Interviewer: The target is a DUF2203 domain-containing protein, with this sequence: MKLFTLEEANNLLSEIKKLFSQIDGQRSILQKLAPEVKRASEQASNGGGGIPDGPRYAKALNGFMGGVQAILAHGVEVKDFDRGLCDFPSLRDGRVVYLCWQRGEDSIEWWHDIDSGFAGRQRIKEVKSLKFKVQRKMPVTNLSIQPRL

The starting binder is: MTTLEQLKNAGLNSVKFIVKADPDFDQKLVEEFEASRDDPKKFKDLGLKAIRKFKSRQQNKPPSERTEYMIELADYLGDLLKDVYKQYLAKQ

In silico complex, binder last:
Amino acid sequence: MKLFTLEEANNLLSEIKKLFSQIDGQRSILQKLAPEVKRASEQASNGGGGIPDGPRYAKALNGFMGGVQAILAHGVEVKDFDRGLCDFPSLRDGRVVYLCWQRGEDSIEWWHDIDSGFAGRQRIKEVKSLKFKVQRKMPVTNLSIQPRL
Amino acid sequence: MTTLEQLKNAGLNSVKFIVKADPDFDQKLVEEFEASRDDPKKFKDLGLKAIRKFKSRQQNKPPSERTEYMIELADYLGDLLKDVYKQYLAKQ
Repeated sequence: MKLFTLEEANNLLSEIKKLFSQIDGQRSILQKLAPEVKRASEQASNGGGGIPDGPRYAKALNGFMGGVQAILAHGVEVKDFDRGLCDFPSLRDGRVVYLCWQRGEDSIEWWHDIDSGFAGRQRIKEVKSLKFKVQRKMPVTNLSIQPRL
Repeated sequence: MTTLEQLKNAGLNSVKFIVKADPDFDQKLVEEFEASRDDPKKFKDLGLKAIRKFKSRQQNKPPSERTEYMIELADYLGDLLKDVYKQYLAKQ
């Protein structure tokens, strides 16, 4: 598990926003093509041409999947993909916490304990607190906890 | 790479990606699916089986624990796998 400083997490937001926009764009292409693909997959009794835009559909599917994987590969935990709700593992007073961010927020202003989730998030104080620091090598598996939280 | 191969690669990679979101998913089914790449009917049938199993496991969770993007991805993938098989049949 990567542990973020507040600065590291904030510096990553532009990339995370870009990846969510990529996911939205690929999803839009899939939604546009889906009726034709579904109709084609259900109607032909024999082999007769595939989807007219098969390569474009496959590319959009790869792009959707690739965008999601790229977010997760940064060590970011996506708790709600539709809201774009992300948790960045961090340290506070020697324990692991989450820096909490949601699409539409300009920067990371919230944190919460691992157990409390979005509902329990607390504002990061405006005073220059250095409580969120890099101090780590923590051996952690990185994919098992993501997309639905 | 041919169009059919591109579609098969997208199907394989997408199934493998989806099941990573479920650590208790049936890995033998995933291995069987991978091994079926050169058997078009089996590839379609096993891929669709994996998709249905994934979606069923998600639907057995409380709505707040579901991964809606992954369920949506699974639906698109199901239609892709059917189309892969149809393109194979068209080339026979």

None of these binders has been made or tested, so all structures and binding effects are predictions.

What happens with the binder replacements L73→W/K82→S?

Designer: The modelled interaction gets much weaker. Originally, binder L73 rests against target F64 and binder K82 against target S41, but this candidate has no reliable placement. Tryptophan may be too bulky there, though either replacement could be responsible.

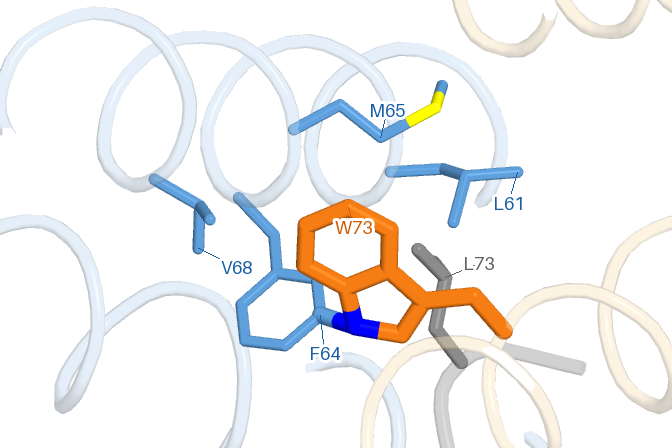
L73→W near target L61, F64, M65 and V68, with the old side chain gray, the new one orange and target residues blue. Throughout, dashed lines are the polar contacts of just the one model drawn; some don't hold up in repeat predictions, and the text doesn't count them.

Interviewer: What about K61→D/E72→K?

Designer: This is a far poorer predicted binder than the start, and its position on the target is uncertain. Binder K61, in a loop, has no lasting contact, whereas E72 forms a salt bridge with target R27. Lysine could turn that attraction into repulsion, but its effect isn't isolated.

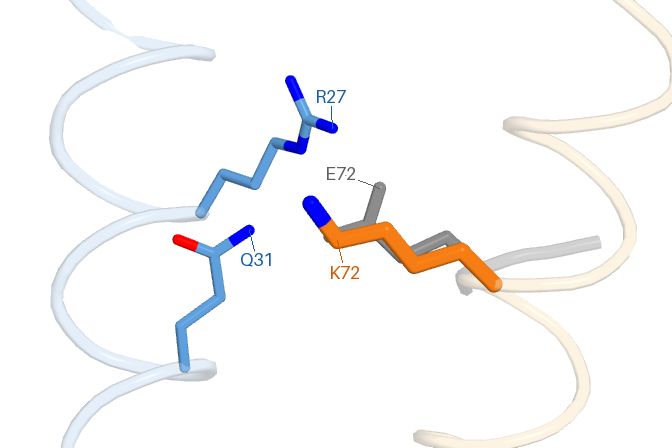
E72→K laid onto the earlier pose, beside target R27 and Q31.

Interviewer: And F17→K/A90→K?

Designer: The predicted effect is neutral, so the start remains the best design so far. In the binder's first helix, F17 lies against target M65, V68 and Q69. Lysine keeps the M65 contact and hydrogen-bonds to target N62, while binder K90 meets target G49 and the pose shifts. The gains may offset the lost packing.

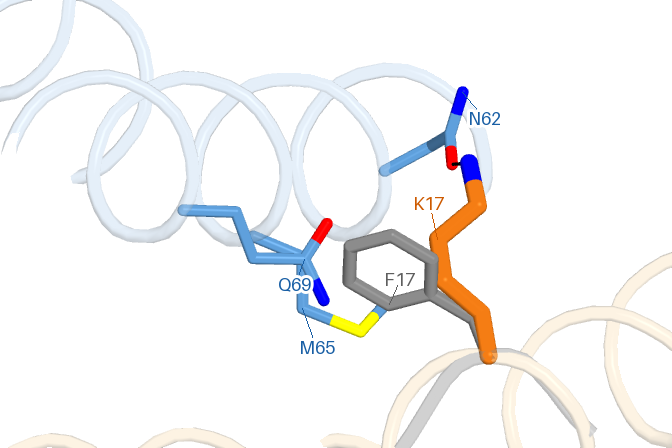
F17→K near target N62, M65 and Q69, with the old binder laid onto the new pose.

Interviewer: How does D83→L fare?

Designer: The modelled interaction gets much stronger, and this becomes the best design so far. In the binder's fourth helix, aspartate touches target G50 and I51 and hydrogen-bonds to the I51 backbone. Leucine gives up that bond and packs against target V37, S41 and I51, while binder L77 gains contact with target L61. This largely nonpolar patch probably suits a hydrocarbon better than a charge that must shed water.

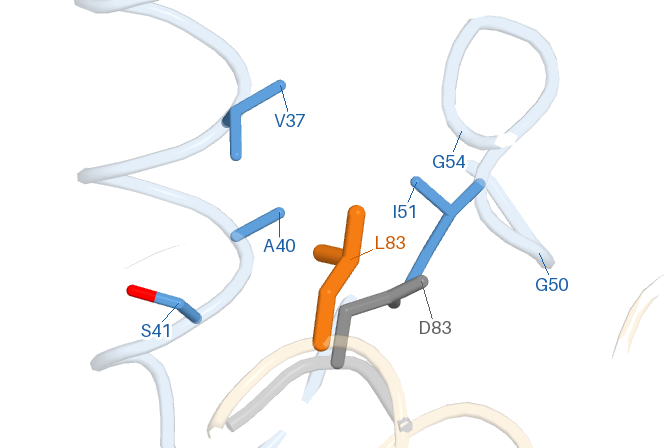
D83→L among target V37, A40, S41, G50, I51 and G54.

Interviewer: With L83 in place, what does F17→Y do?

Designer: Its predicted effect is strongly negative. Phenylalanine's fit against target M65, V68 and Q69 gives way to no dependable pose. Since lysine is tolerated, polarity alone seems an unlikely cause. Perhaps a rigid ring cannot steer its added hydroxyl clear, whereas lysine can bend.

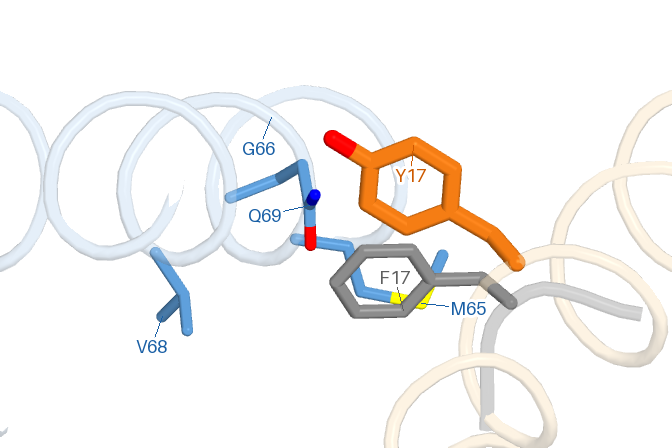
F17→Y beside target M65, G66, V68 and Q69.

Interviewer: What comes of A21→M/E65→A?

Designer: It is a better predicted binder, and both replacements carry forward. Neither original residue holds a steady contact. Now binder M21, in the first helix, reaches the nonpolar target residues V68 and L72, and binder A65, in the fourth, touches target D80. Added packing could help, as could removing a negative charge near that aspartate, but the two cannot be separated.

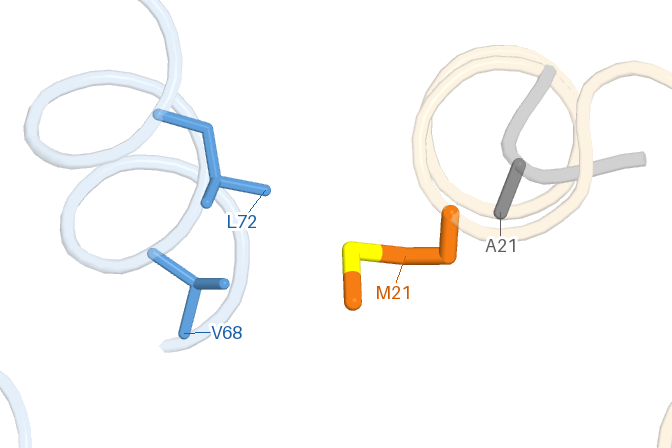
A21→M beside target V68 and L72.

Interviewer: Building on that, how about L89→F?

Designer: Predicted binding is essentially unchanged. Binder L89, late in the fourth helix, makes no regular contact, and phenylalanine only grazes target N46.

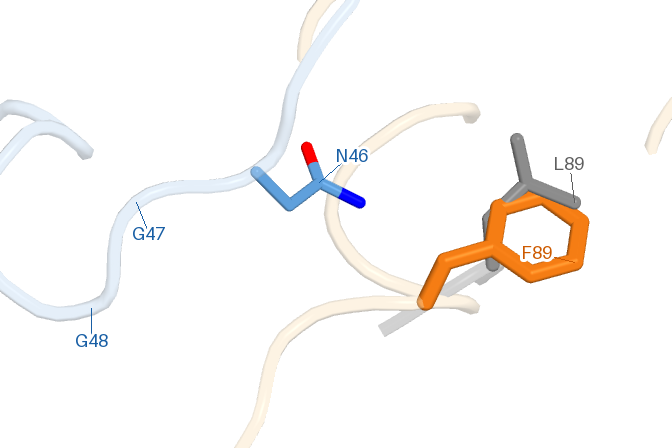
L89→F near target N46, G47 and G48.

Interviewer: And K86→L, a turn earlier?

Designer: The modelled interaction holds level. Binder K86 touches target A40 and S41 and hydrogen-bonds to the backbone of target Q43. Leucine loses the bond but adds target A44 to the packing, apparently an even trade.

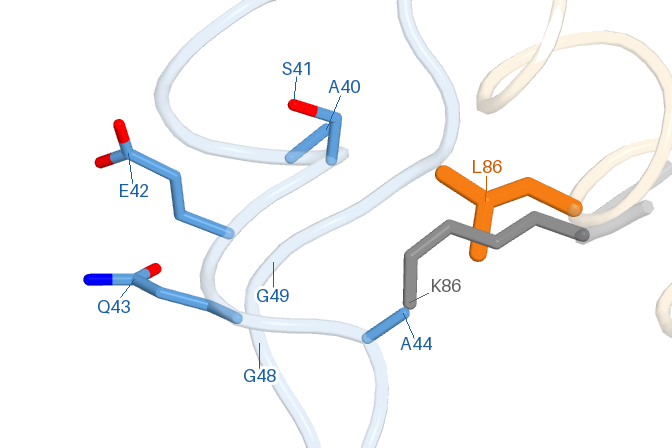
K86→L near target A40, S41, Q43 and A44.

Interviewer: What does L89→K do?

Designer: Its predicted effect is negligible. Neither leucine nor lysine steadily engages the target from here.

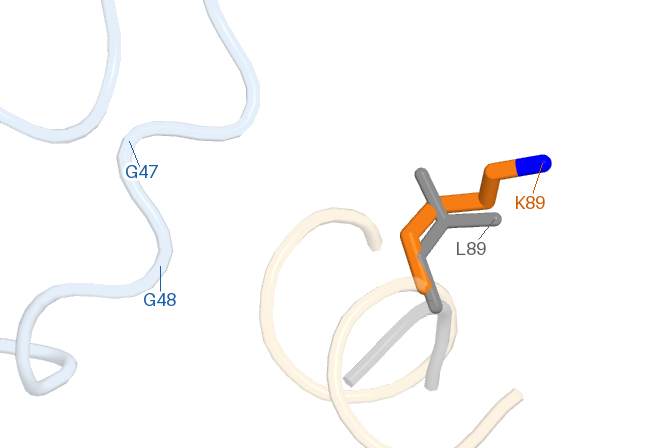
L89→K near target G47 and G48.

Interviewer: How about K86→R?

Designer: It is an equally good predicted binder. Arginine keeps the positive charge, touches target A40 and I51, and moves the backbone hydrogen bond from target Q43 to G49.

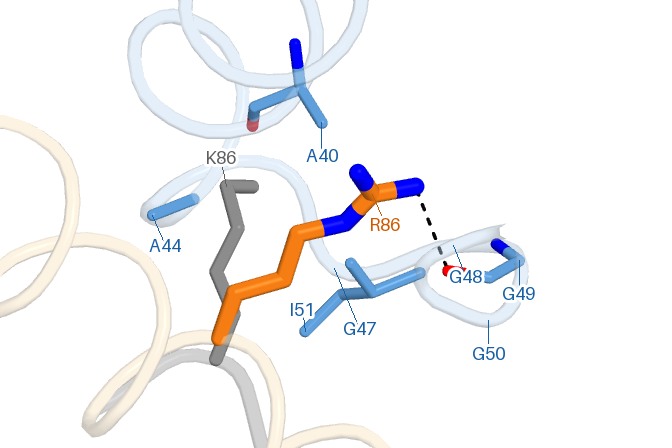
K86→R near target A40, G49 and I51.

Interviewer: What happens with S14→V in the first helix?

Designer: The modelled interaction gets weaker. Serine touches target M65, and valine adds target L61. Elsewhere, however, binder Q6, R66 and E72 lose contacts with target P55, F81 and Q31, respectively. The branched side chain may nudge the helices out of their fit, so serine stays.

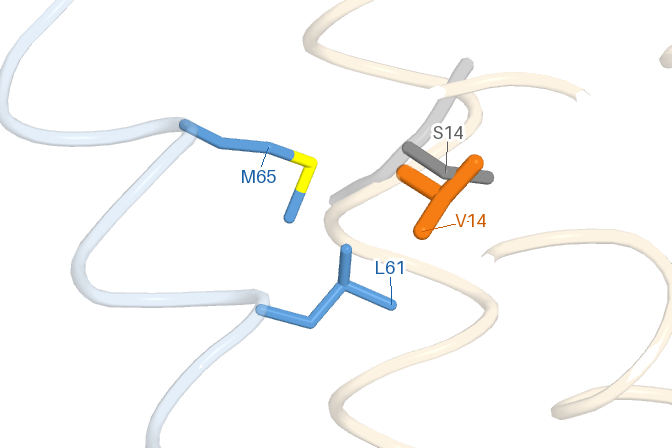
S14→V beside target L61 and M65.

Interviewer: And K86→E?

Designer: Predicted binding hardly moves. Glutamate only brushes the target around A40 and S41, without lysine's bond to the target Q43 backbone. That bond appears dispensable.

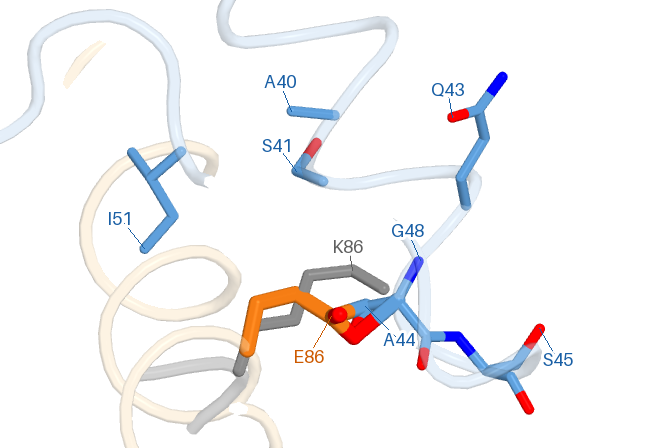
K86→E near target A40, S41, Q43, S45 and I51.

Interviewer: How does F17→K/E72→W compare?

Designer: It roughly matches the best design so far in predicted binding. Binder K17 keeps only target M65 among the ring's partners. Binder W72 gives up the salt bridge to target R27 and a hydrogen bond to target Q31, and lies against target F64. Aromatic packing may compensate, so the salt bridge doesn't seem essential in this pairing.

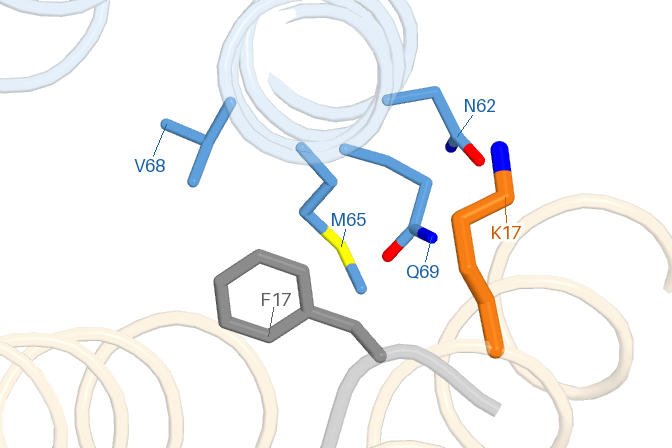
F17→K beside target N62, M65, V68 and Q69.

Interviewer: What about A10→T?

Designer: The predicted effect is neutral. Alanine in the binder's first helix touches target A58, and threonine also reaches target L61 and hydrogen-bonds to target N62. The contacts don't explain why this brings no gain.

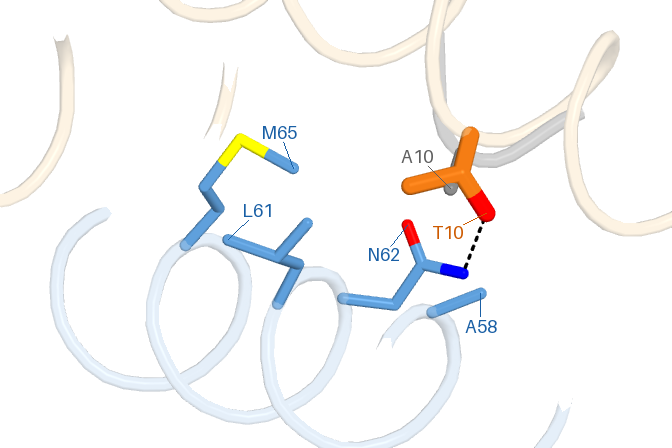
A10→T near target A58, L61, N62 and M65.

Interviewer: And N13→E?

Designer: The modelled interaction is about as strong as before. Asparagine hydrogen-bonds to target N62, while glutamate merely skims target N62 and M65. That bond may be worth little because water can take its place.

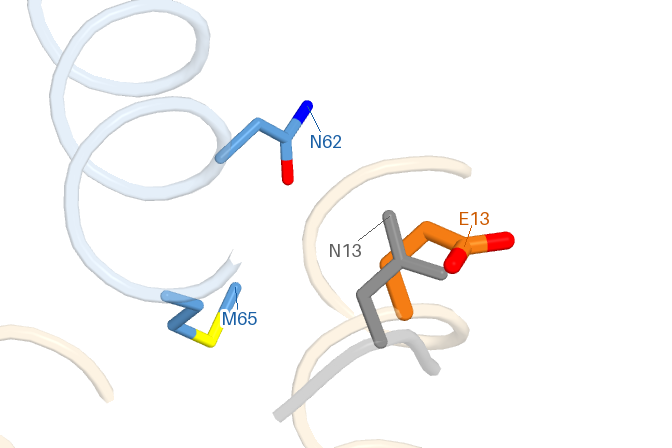
N13→E beside target N62 and M65.

Interviewer: What is the result of L73→E/D79→A?

Designer: This candidate is a much poorer predicted binder. Glutamate sits against target F64 and M65 as leucine does, placing a charge on a nonpolar surface. Alanine loses binder D79's hydrogen bond to target S41 and most of its contact with target K38. The pose shifts, and several first-helix contacts disappear. Either replacement could account for the loss.

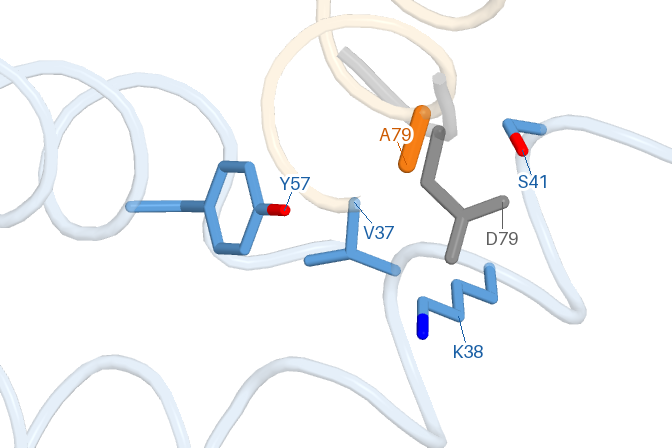
D79→A near target V37, K38, S41 and Y57.

Interviewer: How does Y69→I fare?

Designer: The predicted effect is positive, and the replacement is kept. Tyrosine in the binder's fourth helix touches target R27, F64, F81 and D82. Isoleucine keeps the first three and exchanges D82 for target V68, while binder A65 gains contact with target K79 and F81. A compact nonpolar side chain probably fits this hydrophobic cluster better.

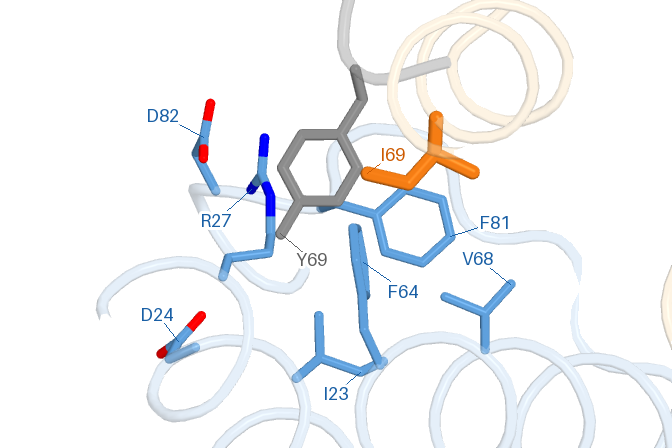
Y69→I among target R27, F64, V68, F81 and D82.

Interviewer: Which design is best overall?

Designer: The one carrying A21→M/E65→A/Y69→I/D83→L, a far better predicted binder than the start: MTTLEQLKNAGLNSVKFIVKMDPDFDQKLVEEFEASRDDPKKFKDLGLKAIRKFKSRQQNKPPSARTEIMIELADYLGDLLKLVYKQYLAKQ

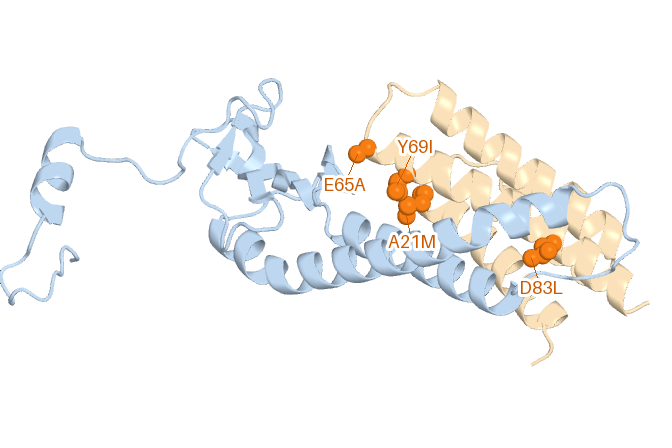
The final complex, with the target pale blue, the binder pale orange and side chains that differ from the start as orange spheres.

Interviewer: What does this target want from a binder?

Designer: The predictions favor two helices covering a nonpolar surface around target Y57, L61, F64, M65 and V68, using binder F17, L73, Y76, L77 and L80. The clearest preferences are aliphatic side chains at binder positions 83 and 69, although L83's contact moves to target P52 in the final model. Binder M21 and A65 are favored as a pair, and E72 and D79 supply polar links to target R27 and S41.

On the binder, the predictions argue against tyrosine at 17 and valine at 14. With less certainty, because these come in paired replacements, they also disfavor tryptophan or glutamate at 73, lysine at 72 and alanine at 79. Positions 10, 13, 86 and 89 accept the alternatives tried without predicted gain, suggesting that a well-fitted side chain matters more than simply adding contacts.